The target is an SCP2 domain-containing protein from Nematocera.

Target sequence: MALKSDPVFERIAKRLESIDPANRQVQQIYKFRIQQNGKVVKTWVLDLKAVKLTESDGPAEATLTMEDDIMFALGTGAMPAKEALAQDKLDVEGQVELIFLLEPFIASLKK

Starting antibody Fv, numbered sequentially along each chain: VH: QVQLQQWGAGLLKPSETLSLTCAVYGGSSRDVSWSWIRQPPGKGLEWIGEIYDSGYTIYNPSLKSRVTMSVDTSKNQFSLKVSSVTAADTAVYFCARKNLRRAALDVWGKGTTVTVSS VL: QSVLTQPPSASGTPGQRVSISCSGSSSNIGANFVWWYQQLPGTAPKLLIFKNNKRPSGVPDRFSGSKSGTSASLAISGLRSEDEADYYCAADDDSTGATVFGTGTKVTVL

The two are predicted to dock like this:
Amino acid sequence: MALKSDPVFERIAKRLESIDPANRQVQQIYKFRIQQNGKVVKTWVLDLKAVKLTESDGPAEATLTMEDDIMFALGTGAMPAKEALAQDKLDVEGQVELIFLLEPFIASLKK
Amino acid sequence: QVQLQQWGAGLLKPSETLSLTCAVYGGSSRDVSWSWIRQPPGKGLEWIGEIYDSGYTIYNPSLKSRVTMSVDTSKNQFSLKVSSVTAADTAVYFCARKNLRRAALDVWGKGTTVTVSS
Amino acid sequence: QSVLTQPPSASGTPGQRVSISCSGSSSNIGANFVWWYQQLPGTAPKLLIFKNNKRPSGVPDRFSGSKSGTSASLAISGLRSEDEADYYCAADDDSTGATVFGTGTKVTVL
Repeated sequence: MALKSDPVFERIAKRLESIDPANRQVQQIYKFRIQQNGKVVKTWVLDLKAVKLTESDGPAEATLTMEDDIMFALGTGAMPAKEALAQDKLDVEGQVELIFLLEPFIASLKK
Repeated sequence: QVQLQQWGAGLLKPSETLSLTCAVYGGSSRDVSWSWIRQPPGKGLEWIGEIYDSGYTIYNPSLKSRVTMSVDTSKNQFSLKVSSVTAADTAVYFCARKNLRRAALDVWGKGTTVTVSS
Repeated sequence: QSVLTQPPSASGTPGQRVSISCSGSSSNIGANFVWWYQQLPGTAPKLLIFKNNKRPSGVPDRFSGSKSGTSASLAISGLRSEDEADYYCAADDDSTGATVFGTGTKVTVL
């Protein structure tokens, strides 16, 4: 099933190829649960410790659940994560502060 | 419904370490952080820092070298230490909850008056 | 900018409208929600406004907030004697990661 956010995760996968393991700033594991009309339709694990992205339902230190169009907005920089949280468009299970640590990585996807 | 109660020594000599504790009552809150704020007599509010349950902290850059915050989740408490105090650290110190869904500090303790003698 | 600028004082008679400005920068008010506090003498601040213009439960609708660009404003309509207090704006500042407060405005009811 093709989702609006799929290209965001393709860019994440591509960005991971260029990460210098010796100079990583974020070494956390994030799970993204992508919804359509309140139903999870795709789940991604971004493992910045192992520097890999998988479509899977594995463990994570922060689990982010949001609608597909919100994930697209987050991944393209159209909406900051703190705004998505304050507008109840983003649910975070686990360590909520990890969404702020991820922001520089997300910003790097624009180029 | 969430309440904050705070305590600590209110009279210090110069060079001592200020130590304050804040206890959280009224159930757990998701998407929050815990903050300390101070207010010198007759002056405005100065944010000191915030801490998450994980121990992740952010400090006011002007105070960072002297400030340490900690959290004890088993006791629902968080604490502030300010080292090497001077008369300039005389203030009312407040603990507060930052609600990330409201984007504001929405619950405050009653304050602890701290006086640093000259 | 490590502080938000407010007028030091404002006054009105009962029933009048008082407005308090709050001036910041692109890294704080320009990028983030603004919130406001009322502080009665000898007490902790009380949240009046959050997310620029939302009122917590129990705050009367005569208190209102707005934001434009890098500035915000609190308005008190129908001024009452119990509104005599200090008022502070606040916002997060993205350049430091810190919360910044306004310089404070003392409202006097004449």

All structures and binding changes described here are computed predictions, not experimental observations.

## Trial 1: Heavy-chain R30L/Y52L

Heavy-chain R30 forms a salt bridge with target D91 and hydrogen-bonds to the backbone of target V92, while heavy-chain Y52 rests against target V96 and E97. Replacing both with leucine is predicted to weaken binding greatly, so the starting design remains the running best. The variant has no reliable bound pose. Leucine supplies neither arginine's charge nor tyrosine's broad ring, and either loss could be responsible.

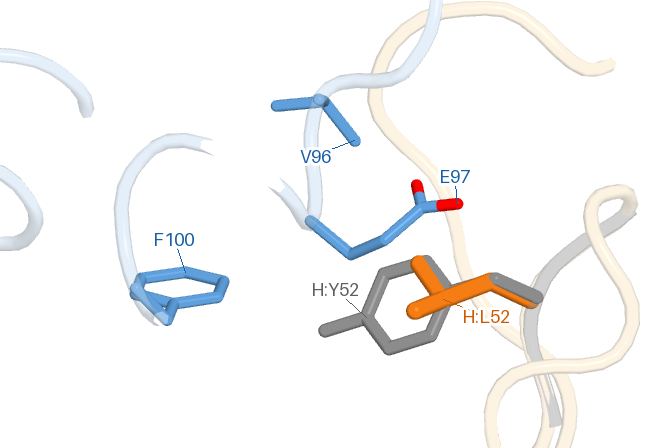
Heavy-chain Y52L overlaid on the earlier pose, with the old side chain gray, the new one orange, and target V96, E97 and F100 blue. These views use one predicted model apiece and draw its polar contacts as dashes; the text goes by what most predictions agree on, which may be fewer bonds.

## Trial 2: Heavy-chain L100F, light-chain D94G

Heavy-chain L100 sits against a hydrophobic patch of target L85, V96 and F100, and light-chain D94 pairs with target K82. The double mutant ranks far worse than the running best and cannot be placed with confidence. Phenylalanine may be too bulky for the patch, while glycine removes a charge and may loosen its loop.

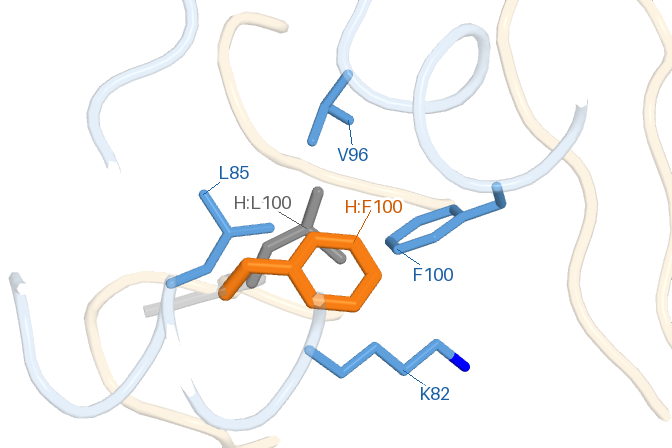
Heavy-chain L100F with target K82, L85, V96 and F100.

## Trial 3: Heavy-chain Y56V, light-chain N32Q

Heavy-chain Y56 lies across target E97 and L101, and light-chain N32 hydrogen-bonds to target K82. The predicted effect of mutating both is negative, and the pair is dropped.

Valine still touches target E97 but no longer reaches L101, and glutamine trades the hydrogen bond for contact with target P80. Target K82 gains a salt bridge to heavy-chain E50 but also lies near the like charge of heavy-chain K98. Heavy-chain Y52, L100 and R101 each lose a contact, suggesting that the disturbance spreads beyond the mutated sites.

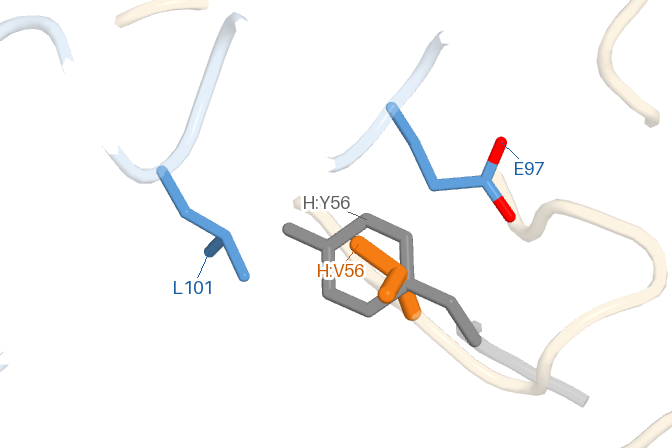
Heavy-chain Y56V with target E97 and L101.

## Trial 4: Light-chain K51L

Light-chain K51, in CDR-L2, touches target A86 and hydrogen-bonds to its backbone. With leucine here, predicted binding is improved, and the variant becomes the running best.

Leucine keeps the packing without the hydrogen bond, and light-chain F33 gains contact with target E83. Meanwhile, heavy-chain L100 loses target L85, and heavy-chain R101 loses its salt bridge to target D91. A nonpolar neighbor probably suits alanine's methyl group better than lysine, whose charge is costly to withdraw from water.

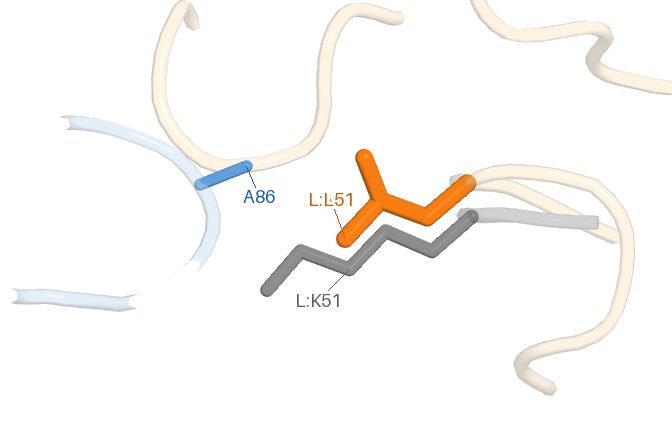
Light-chain K51L with target A86.

## Trial 5: Heavy-chain R101A

Heavy-chain R101, in CDR-H3, hydrogen-bonds to the target backbone at L85 and L90, leans on L85 and forms a salt bridge with target D88. Shortening it to alanine is predicted to diminish binding sharply, and the running best stands. No dependable pose emerges. Because the mutation is made alone, it points to this arginine as an anchor, with a reach, charge and hydrogen bonding that a methyl group cannot replace.

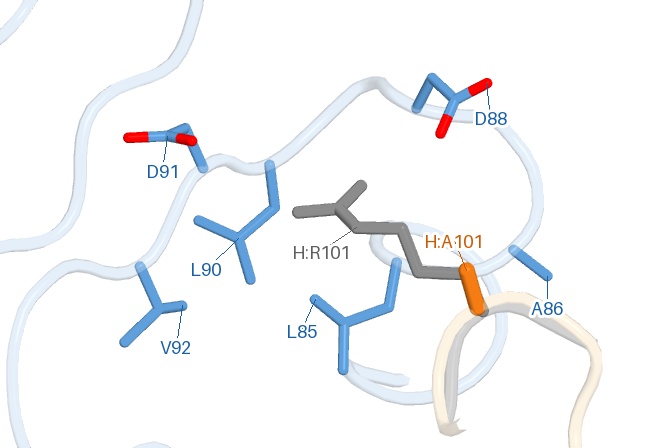
Heavy-chain R101A overlaid on the earlier pose, near target L85, D88, L90 and D91.

## Trial 6: Heavy-chain Y52N/R101N

Asparagine replaces both the tyrosine beside target V96 and E97 and the arginine that engages target L85, D88 and L90. Predicted binding is greatly reduced, and the variant, which lacks a credible pose, is set aside. Asparagine can donate hydrogen bonds, but it is uncharged and probably too short to stand in for either residue.

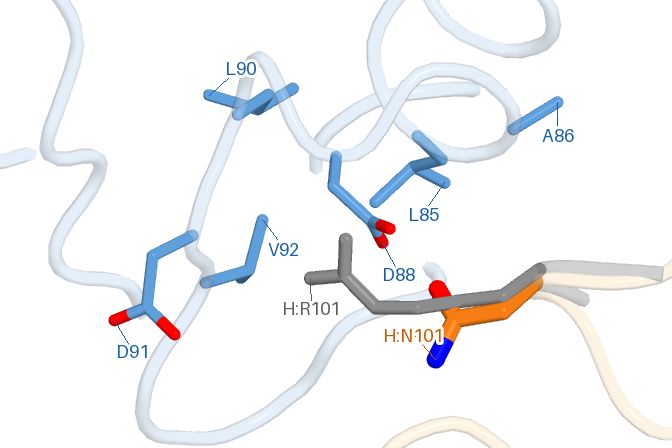
Heavy-chain R101N overlaid on the earlier pose, near target L85, D88, L90 and D91.

## Trial 7: Heavy-chain Y52H

Here the CDR-H2 tyrosine that covers target V96 and E97 changes alone. Histidine ranks far worse than the running best, leaving the binding geometry uncertain. An aromatic ring is apparently not enough: histidine is smaller and more polar, and may cover the valine poorly.

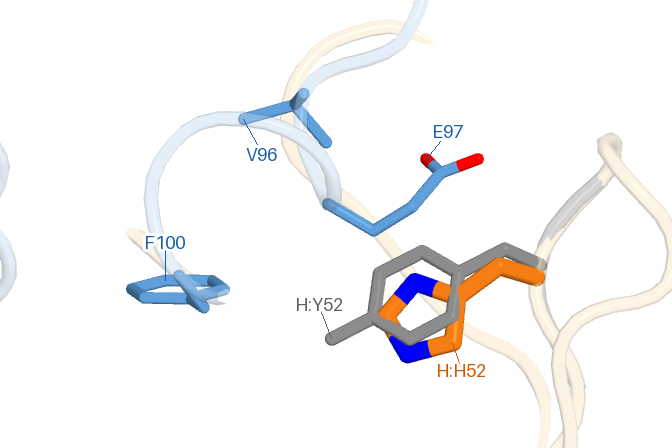
Heavy-chain Y52H overlaid on the earlier pose, near target V96, E97 and F100.

## Trial 8: Heavy-chain A103S, light-chain T99V

Neither heavy-chain A103 in CDR-H3 nor light-chain T99 in CDR-L3 makes lasting contact with the target. Together the mutations are predicted to boost binding, and both join the running best.

The new residues also lack steady target contacts, although light-chain F33 now touches target K82. Direct contacts do not explain the gain, which may come from a subtle change in loop shape.

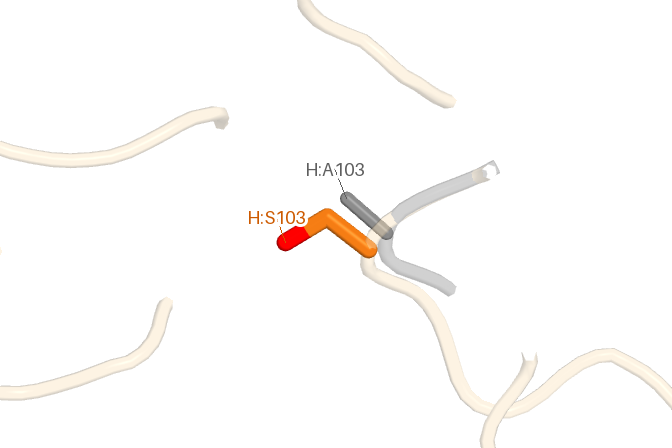
Heavy-chain A103S, with no target residue near enough to draw.

## Trial 9: Heavy-chain Y52N, light-chain N32S

These mutations remove the ring beside target V96 and E97 and shorten the side chain that hydrogen-bonds to target K82. The predicted effect is strongly negative, so neither is kept. No trustworthy pose is available. Losing the tyrosine is a plausible cause given trial 7, but the serine's contribution cannot be separated.

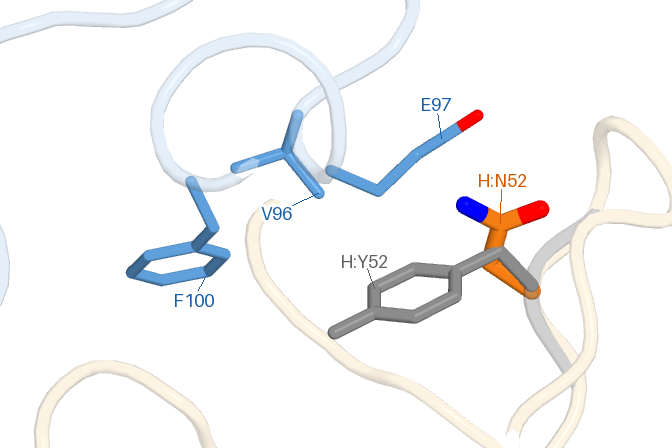
Heavy-chain Y52N overlaid on the earlier pose, near target V96, E97 and F100.

## Trial 10: Heavy-chain D31Y/S54G

Heavy-chain D31 only grazes target V92 and V96, while heavy-chain S54 touches target Q95 and hydrogen-bonds to target E97. The variant ranks worse than the running best.

The new tyrosine packs against target L85, V92 and V96 and hydrogen-bonds to target D91 and the V92 backbone. Glycine bonds to target E97 through its own backbone but gives up Q95, and light-chain F33 loses target K82. Added contacts do not guarantee a gain: the cost of fitting a large ring, or of a more flexible CDR-H2, may outweigh them.

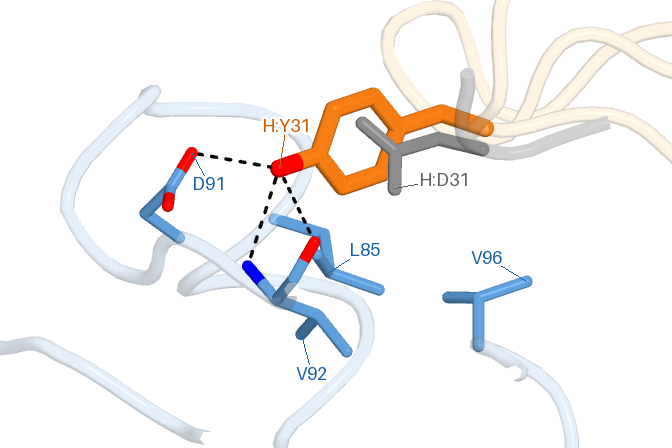
Heavy-chain D31Y with target L85, D91, V92 and V96.

## Trial 11: Heavy-chain Y52R, light-chain L51F

Heavy-chain Y52 meets target V96 and E97, and light-chain L51 meets target A86. This pair of mutations is predicted to weaken binding severely and is discarded. The complex has no well-defined pose. Arginine could in principle pair with target E97 but may pack poorly on V96, while phenylalanine may crowd target A86.

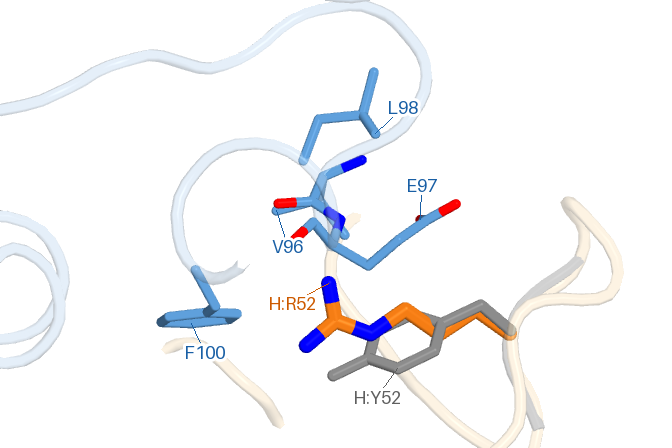
Heavy-chain Y52R overlaid on the earlier pose, near target V96, E97, L98 and F100.

## Trial 12: Heavy-chain R101A

The arginine that engages target L85, D88 and L90 again becomes alanine, now alongside the trial 8 mutations. Predicted binding falls far below that of the running best, again without a reliable pose. Those loop mutations evidently do not make the anchor dispensable.

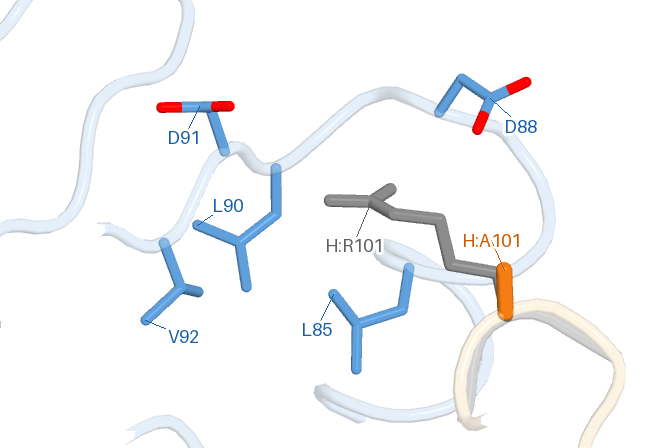
Heavy-chain R101A overlaid on the earlier pose, near target L85, D88, L90, D91 and V92.

## Trial 13: Heavy-chain S54N, light-chain L51I

Heavy-chain S54 contacts target Q95 and E97, and light-chain L51 rests on target A86. The two mutations are predicted to diminish binding greatly, and neither is carried forward. With no convincing pose, the cause is unclear. Asparagine may overfill the serine's space, or isoleucine's branch near the backbone may spoil the fit against the alanine.

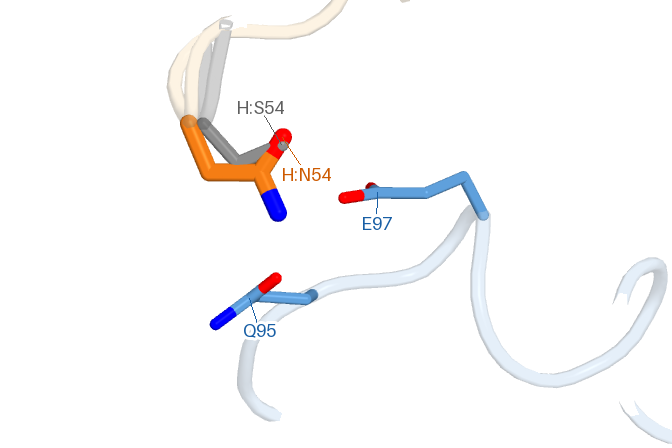
Heavy-chain S54N overlaid on the earlier pose, near target Q95 and E97.

## Trial 14: Heavy-chain Y52L/R101H

Leucine replaces the ring against target V96 and E97, and histidine replaces the arginine reaching target L85, D88 and L90. The variant ranks far worse than the running best, and its placement is unresolved. Histidine is shorter than arginine and mostly neutral, and leucine lacks a flat face, so both may contribute.

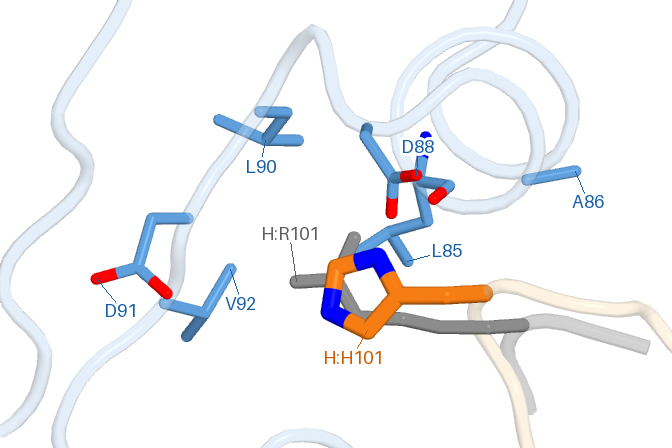
Heavy-chain R101H with target L85, D88, L90 and D91.

## Trial 15: Heavy-chain D53P, light-chain N32D

Heavy-chain D53 has no persistent target contact, whereas light-chain N32 hydrogen-bonds to target K82. The pair is predicted to strengthen binding and enters the running best.

Light-chain D32 now forms a salt bridge with target K82, joining light-chain D92 and D94. The proline makes no steady contact, and heavy-chain L100 loses touch with target F100. Aspartate adds a complementary charge with little change in shape, and proline may stiffen CDR-H2, but neither effect is isolated.

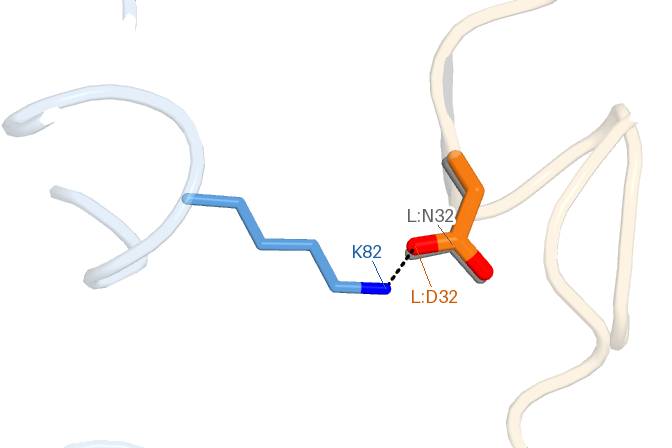
Light-chain N32D with target K82.

## The resulting design

The overall best carries heavy-chain D53P/A103S and light-chain N32D/K51L/T99V. It ranks far better than the starting design, and its interface is predicted with confidence.

Final sequence: VH: QVQLQQWGAGLLKPSETLSLTCAVYGGSSRDVSWSWIRQPPGKGLEWIGEIYPSGYTIYNPSLKSRVTMSVDTSKNQFSLKVSSVTAADTAVYFCARKNLRRSALDVWGKGTTVTVSS VL: QSVLTQPPSASGTPGQRVSISCSGSSSNIGADFVWWYQQLPGTAPKLLIFLNNKRPSGVPDRFSGSKSGTSASLAISGLRSEDEADYYCAADDDSTGAVVFGTGTKVTVL

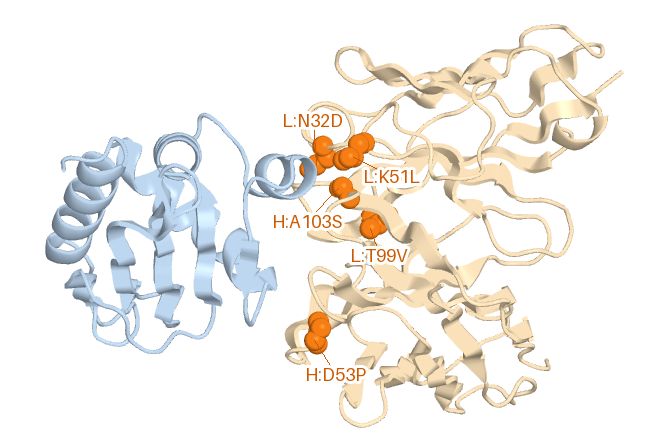
The final complex, with the target pale blue, the binder pale orange, and side chains that differ from the start as orange spheres.

## What the target wants

The predictions favor arginine at heavy-chain 101, reaching target D88 and the backbone of L85 and L90, and tyrosine at heavy-chain 52, covering target V96 and E97. Single mutations support both choices, as well as leucine over lysine at light-chain 51, beside target A86.

Paired mutations give less direct support to aspartates at light-chain 32, 92 and 94 around target K82, where the ring of light-chain F33 also packs. The same caution applies to keeping heavy-chain R30 opposite target D91, a small heavy-chain S54 beside target E97, an aromatic heavy-chain Y56 against target L101, and an aliphatic heavy-chain L100 on target V96.

Above all, the predictions argue against replacing heavy-chain Y52 or R101 and, more tentatively, against adding bulk at existing contacts. They favor keeping those anchors while matching charge and nonpolar surface around them.